# Fitting a minibinder to LptE

An aromatic phenylalanine side chain projects from a helix of the LPS-assembly lipoprotein LptE from Candidatus Paracaedibacteraceae, and an 85-residue, three-helix minibinder is modelled around it. All structures and binding changes here come from prediction, with none measured in the lab.

The target sequence, possibly a single domain: MNQLQRILILPILAYGLSSCGFSPMYCGDRSQTQAICLTVKGDGFFAYKFRRELEKQLAILPRLNNQEYKLAITLSETKAAATYAEDASITRSQITVHASYQLRHMDRAIGEFKNEVTTSYPVVATDEFITRNADQAAITRAAIALAEDVARDVNRLLRTDGKNP

The starting binder: MKEELKKLKEEFVKYLEEQVEEFKKDLKNQEPFKKIKEAYTKTHKLLEEFIKEVEDEELKDFGYEMQEDVTNEMVKALDKMLKLQ

Structure prediction before any mutation:
């Protein structure tokens, strides 16, 4: 029981470490891949999953030059009821995720894009596990699809910037 | 002071990892579905409360990673049970 009480107190103490105020910047391993520093602005599981998937996609991009690029992404998410039962309860939710991103080298903008993905999942009001699993799966699919779109755009921009005289 | 906070963070992370491993042990031991569902719900909620209370992005990422892991293991266990029965 003391273990549980210490756990509840620990988050309060960890809170003091967040006083810096800077947005995090993630830079991938640059030894064999293109140097891209990623900044993702967004909250929640979607943003976490999107960033993880995008990092994987960027990590397989071959190094085209010794330049370091910055990729800044702003995420947003909207959720809406998609279908209703006869008693007006929601039976499906629709999720649309948006990404607005810019690839830069130092002060120079290489390119700027927007993408979105829409997905849906069933809502089972009487079963929290089924609904939570469906929600996580839908968000995961959307995050992966969006990350693939972003990586494709980034790869195209890098090939143009790094190879065209 | 930063060293003391770092030590407490590490202890809490270790505790969360232990709770996730206990859930995985319940799955491996083929406990009754009701017990497994309750263990999953408890573990997932504990991680959710942790994510809600922390401000540190690294700690939030840890929490999300663990939530994803326990959900994936639960899905794998359910798929295995359905195919074997």
């Amino acid at each position: 029981m003391n273990q549980l009480q210490r756990i509840l107190i620990l988050p309060i103490l960890a809170y003091g470490l967040s006083s810096c105020g800077f947005s995090p910047m993630y830079c991938g391993d640059r030894s064999q891949t293109q140097a891209i520093c990623l900044t993702v602005k967004g909250d929640g599981f979607f943003a976490y999953k999107f960033r993880r998937e995008l990092e994987k996609q960027l990590a397989i991009l071959p190094r085209l030059n010794n330049q370091e690029y910055k990729l800044a992404i702003t995420l947003s998410e909207t959720k809406a009821a998609a279908t209703y039962a006869e008693d007006a309860s929601i039976t499906r939710s629709q999720i649309t995720v948006h990404a607005s991103y810019q690839l830069r080298h130092m002060d120079r903008a290489i390119g700027e894009f927007k993408n979105e993905v829409t997905t849906s999942y069933p809502v089972v009001a009487t079963d929290e596990f089924i609904t939570r699993n469906a929600d996580q799966a839908a968000i995961t699919r959307a995050a992966i699809a969006l990350a693939e779109d972003v990586a494709r755009d980034v790869n195209r921009l890098l090939r143009t910037d790094g190879k065209n005289p | 002071m930063k060293e003391e906070l770092k030590k407490l963070k590490e202890e809490f992370v270790k505790y969360l990892e232990e709770q996730v491993e206990e859930f995985k042990k319940d799955l491996k031991n083929q406990e009754p579905f009701k017990k497994i569902k309750e263990a999953y719900t408890k573990t997932h909620k504990l991680l959710e409360e942790f994510i809600k209370e922390v401000e540190d992005e690294e700690l939030k990422d840890f929490g999300y990673e663990m939530q994803e892991d326990v959900t994936n293991e639960m899905v794998k266990a359910l798929d295995k049970m359905l195919k074997l029965q």

That phenylalanine is target F129, which meets binder K37 and Y40 from helix 2 and M74 and L78 from helix 3. Helix 3 also crosses a second target patch, around F45 and Y48. Each step alters the incumbent, the best design so far, and is judged against it.

## The F129 and Y48 patches

What does Y to W at position 40, in binder helix 2, do? It is predicted to be advantageous, and the variant becomes the incumbent. Tyrosine rests against target F129 alone, while tryptophan also reaches R132 and N133, so its broader ring plausibly covers this surface better. Binder H44 gains a hydrogen bond to target Q136, and binder E48 a salt bridge with R132.

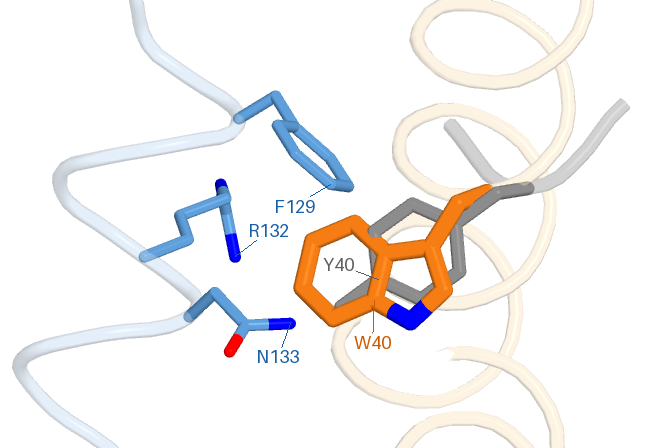
Y to W at position 40 beside target F129, R132 and N133, with the old side chain gray, the new one orange and target residues blue. Throughout, dashed lines are the polar contacts of just the one model drawn; the text follows the consensus of the predictions, so the two can differ.

How about Y to F at position 64, in helix 3? It is predicted to be tolerated, with no real gain, so the incumbent stays. Both rings lie against target G44, F45 and Y48, suggesting that the hydroxyl adds little.

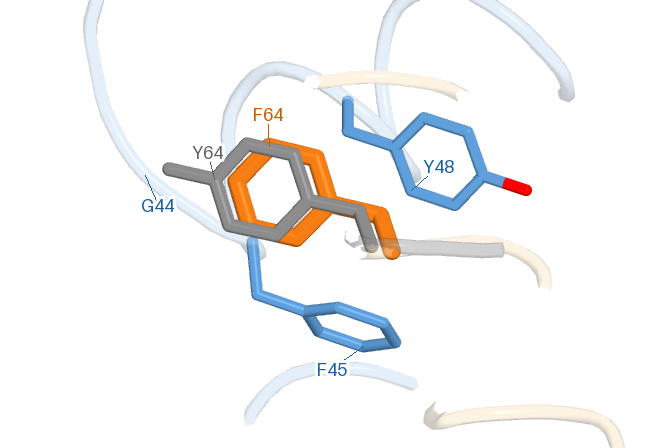
Y to F at position 64, with target G44, F45 and Y48.

What follows from E to G at position 4, E to Y at 48, E to Q at 55 and D to E at 61? The variant comes out behind in the prediction and is dropped. It cannot be placed reliably, so its contacts are unknown. In the incumbent, binder E48 and D61 pair with target R132 and R51, loop residue E55 touches target G16 and L17, and E4 has no consistent partner. Disturbed salt bridges may contribute.

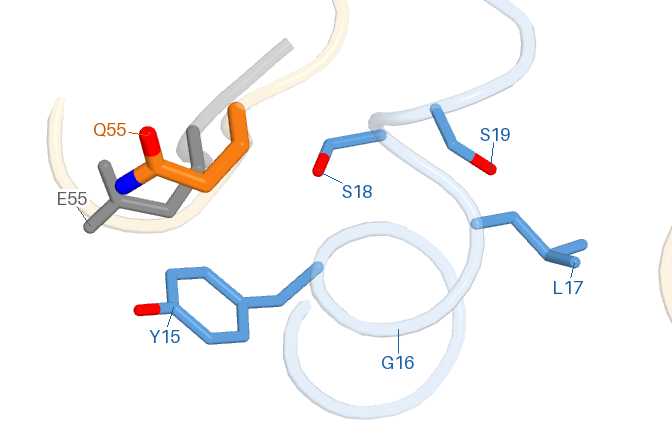
E to Q at position 55, with target Y15 through S19.

And W to S at position 40, V to E at 54, Y to I at 64 and E to M at 65? These are predicted to be severely damaging, leaving no dependable binding arrangement, and are discarded. They remove an aromatic ring from each patch, put a charge where binder V54 meets target L13, and take away binder E65's salt bridge with target R52. Any of these losses could matter.

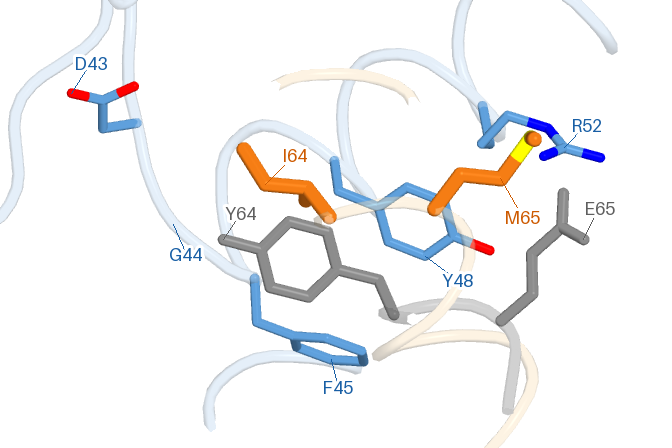
Y to I at position 64 and E to M at 65, laid onto the earlier pose, with target D43, G44, F45, Y48 and R52.

## The edges of the interface

What happens with K to W at position 45, in helix 2? The prediction is essentially unchanged, and the incumbent remains. The lysine only grazes target R132, and the tryptophan finds no lasting partner, although the binder repositions. A large ring seems to offer little where it has nothing to cover.

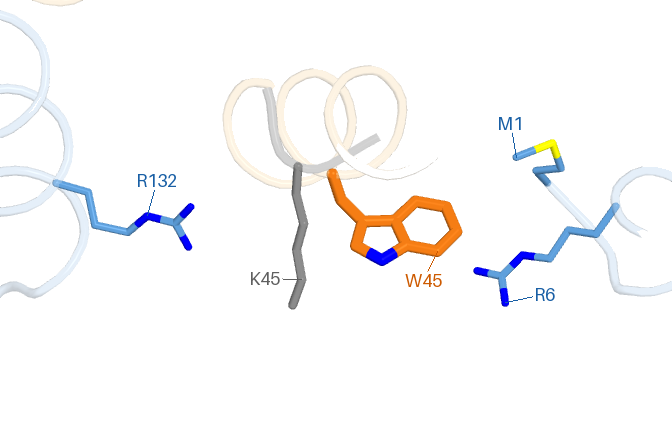
K to W at position 45, with target M1, R6 and R132.

Next, what of D to N at position 56, Y to F at 64, E to Q at 65 and T to E at 71? The set is computed to be unfavorable and is not kept; its placement is uncertain. F64 is tolerated alone, so suspicion falls on the others. Binder D56 just brushes target G16 and S19, but Q65 cannot keep the salt bridge to target R52, and E71 replaces a small side chain hydrogen-bonded to target Q136.

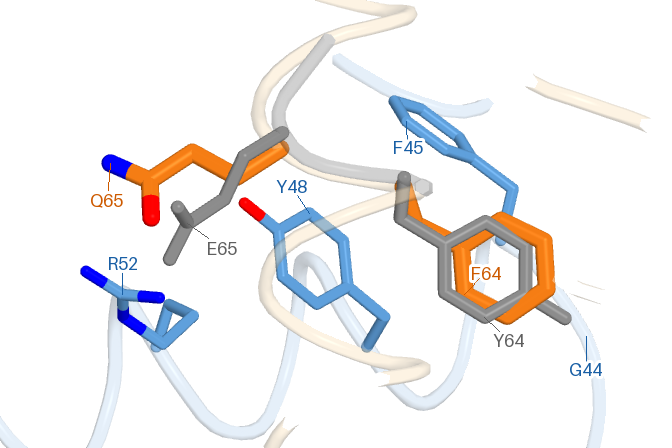
Y to F at position 64 and E to Q at 65, laid onto the earlier pose, with target G44, F45, Y48 and R52.

How do L to Y at position 5, F to W at 12, E to D at 55 and D to S at 61 fare? They come out behind in the prediction, without a trustworthy complex, and are set aside. Binder L5 and F12, which touch target Y15 and I9 from helix 1, both grow, while the loop acid near target G16 and L17 shortens. Serine also lacks the charge that pairs binder D61 with target R51.

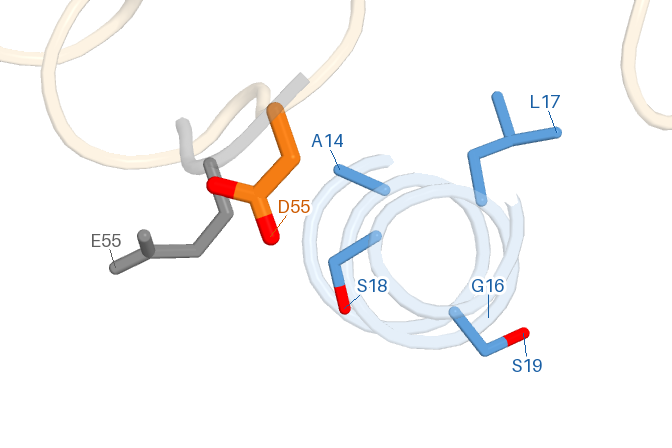
E to D at position 55, with target A14, G16, L17, S18 and S19.

What about M to K at position 1, K to Q at 45, E to Y at 53 and E to L at 65? This combination is predicted to be damaging, with no clear docking, so the incumbent holds. Binder M1 and K45 have little contact to lose, and E53 lies against target L13. Leucine at 65 forfeits the charge pair with target R52, a possible but unisolated cause.

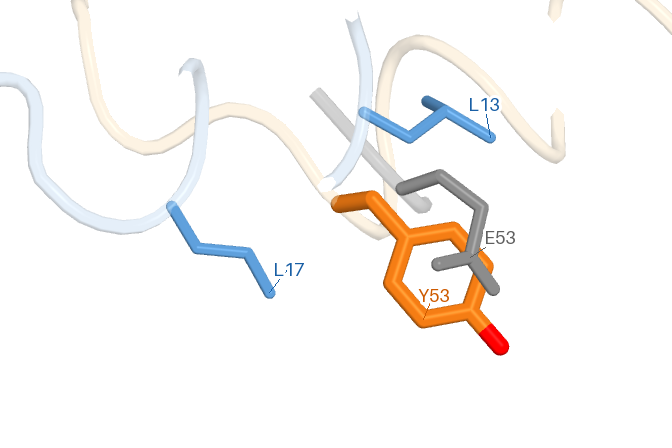
E to Y at position 53, with target L13 and L17.

Does E to R at position 17, in helix 1, make a difference? It is computed to be favorable and is carried forward. Neither side chain keeps contact with the target. Elsewhere, binder W40 gains a hydrogen bond to target N133, M74 and L78 reach target N133 and I130, and H44 loses its bond to Q136. Much of this also happens with W45, to no benefit, so the contacts do not explain the gain.

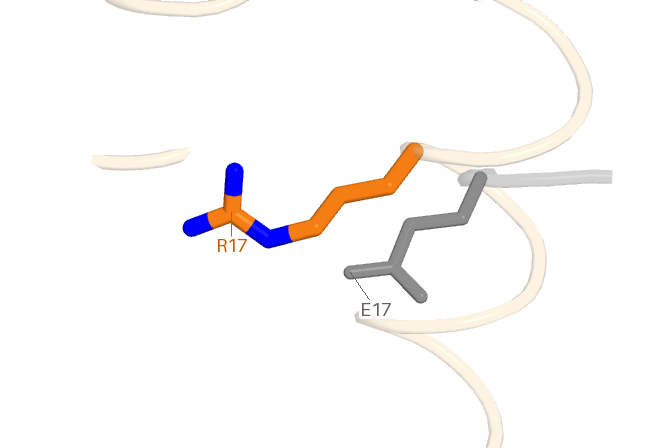
E to R at position 17, with no target residue close enough to draw.

## Around target R51 and R132

What comes of H to Y at position 44, E to R at 48, E to L at 57 and L to R at 78? Together they are predicted to be highly advantageous, giving a new incumbent that sits differently on the target. Binder Y44 lies against target R132, where histidine made a hydrogen bond, and position 48 switches its salt bridge from target R132 to E128. In helix 3, L57 meets target S23, P24 and R51, where glutamate had no stable contact. R78 only skims F129, whereas leucine touched F129 and I130. Binder M1 and F50 also reach target Y15 and I12. Added nonpolar contact may help, but no single substitution can take the credit.

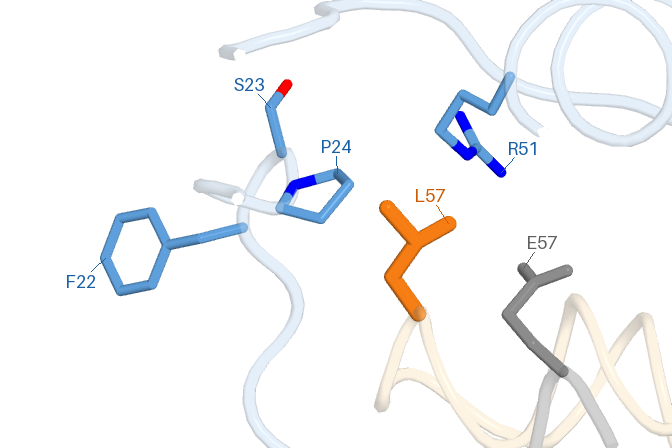
E to L at position 57, the old binder laid onto the new pose, with target F22, S23, P24 and R51.

Now what of Y to E at position 44, E to L at 53, L to F at 57 and V to Y at 75? The variant comes out far behind in the prediction and is dropped, with no credible placement. It removes the ring against target R132, changes a marginal contact with target G16, and adds bulk beside target P24 and F129. Crowding is one possible reason.

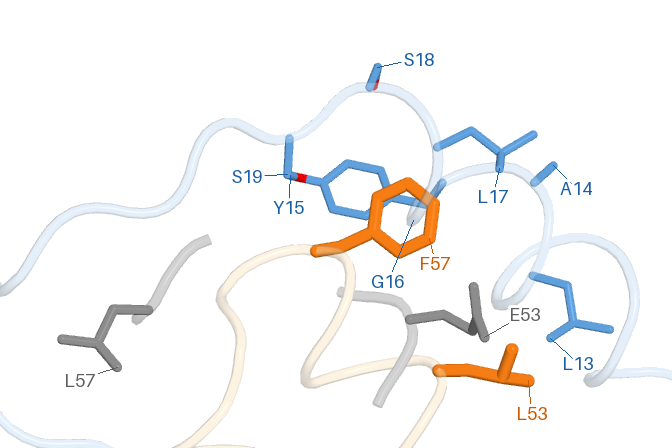
L to F at position 57 and E to L at 53, laid onto the earlier pose, with target L13 through S19.

What does D to E at position 61 do by itself? It is predicted to be severely damaging, and aspartate stays. Either acid touches target Y48 and pairs with R51, but with glutamate the binder moves: its M1 leaves target I12 and Y15, and its L8 leaves target L8. One extra methylene apparently preserves the salt bridge at the expense of distant contacts.

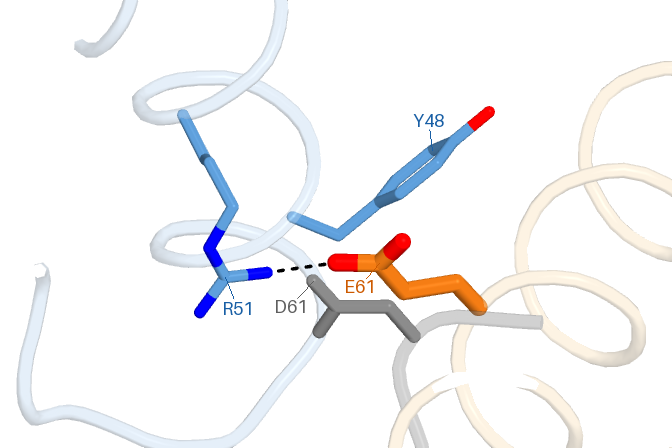
D to E at position 61, with target Y48 and R51.

How does the binder respond to W to Y at position 40, T to V at 43, L to E at 57 and R to L at 78? The result is computed to be strongly unfavorable and is discarded. Binder Y40 keeps target F129 and hydrogen-bonds to R132 but loses E128, and position 43 loses a faint contact with target Q5. E57 gains a salt bridge with target R51, and L78 touches I130. Meanwhile the binder resettles, parting from target L8, I12 and Y15. The new polar bonds seem not to compensate.

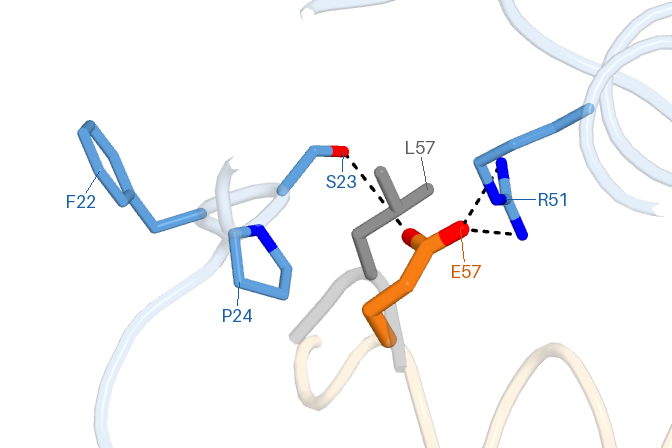
L to E at position 57, with target F22, S23, P24 and R51.

## The target's N-terminal helix and the core patches

What about L to A at position 8, E to D at 22, A to I at 39 and Q to R at 67? These come out far behind in the prediction and are not kept. Binder A8 loses leucine's contact with target L8, and the displaced binder also lets go of target I12 and Y15. Positions 22 and 39 remain off the interface, while R67 grazes target F45 as well as Q136. Losing nonpolar contact with the N-terminal helix is a plausible cause.

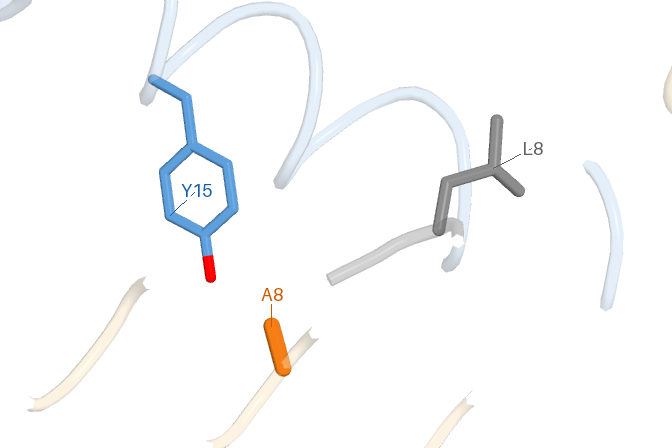
L to A at position 8, the old binder laid onto the new pose, with target Y15.

And K to R at position 45, L to K at 46, K to Q at 52 and V to A at 75? The set is predicted to be advantageous and becomes the incumbent. Positions 45 and 52 have no regular target partner before or after, and position 46 moves from target I9 to L8. Binder A75 touches target F129 more lightly than valine, while R78 now rests against it. The smaller residue may make room, though the group leaves this unproven.

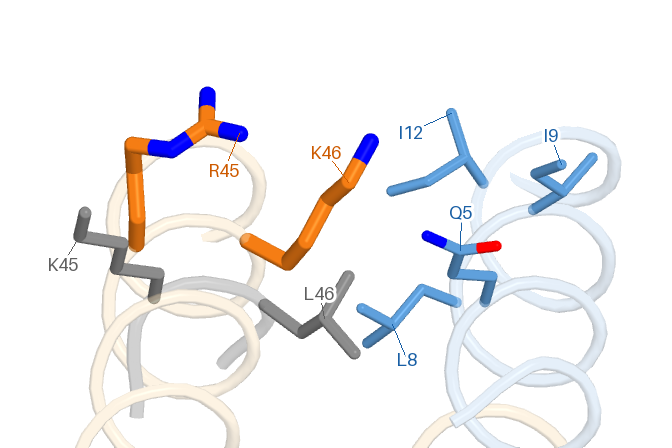
L to K at position 46 and K to R at 45, with target Q5, L8, I9 and I12.

What results from E to Q at position 58, Y to R at 64, E to N at 65 and E to I at 68, all in helix 3? They are computed to be strongly unfavorable, with no reliable complex, and the incumbent stands. Binder E58 has no persistent partner, but Y64 and E65 both touch target Y48. Isoleucine can make neither E68's hydrogen bond to Y48 nor its salt bridge with target K49, and arginine brings a positive charge to an already basic patch. These changes probably undermine the fit together.

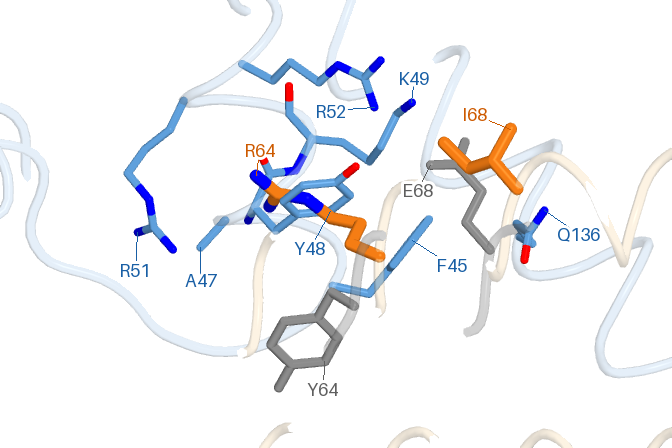
Y to R at position 64 and E to I at 68, laid onto the earlier pose, with target F45, A47, Y48, K49, R51, R52 and Q136.

## The whole interface

The best design combines W40, R17, the set Y44, R48, L57 and R78, and the set R45, K46, Q52 and A75. It comes out far ahead of the start in the prediction, with a confidently modelled interface.

Its sequence: MKEELKKLKEEFVKYLREQVEEFKKDLKNQEPFKKIKEAWTKTYRKLREFIQEVEDLELKDFGYEMQEDVTNEMAKARDKMLKLQ

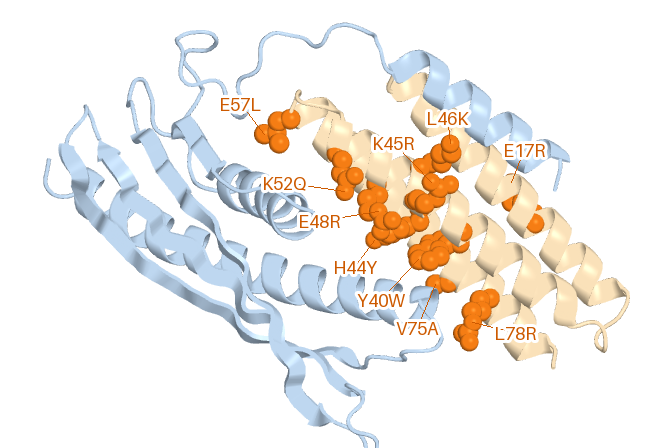
The final complex, target pale blue and binder pale orange, with side chains that differ from the start as orange spheres.

Around target F129 and R132, the predictions favor tryptophan at binder position 40, supported by M74 and by K37's salt bridge with target D127. Y44, R48, L57, R78 and the small A75 belong to favored combinations, though their individual worth is untested.

At the patch around target Y48, the predictions favor an aromatic ring at binder 64, either Y or F, and the short aspartate at 61 facing target R51. Glutamates at 65 and 68 and threonine at 71 are worth retaining, since every combination that replaces them falls behind.

The predictions argue against lengthening the acid at 61 and, less directly, against removing the rings at 40 and 64 or the nonpolar contacts with target L8, I12 and Y15. Keeping or adding a salt bridge does not ensure better predicted binding when the rest of the binder slips out of place.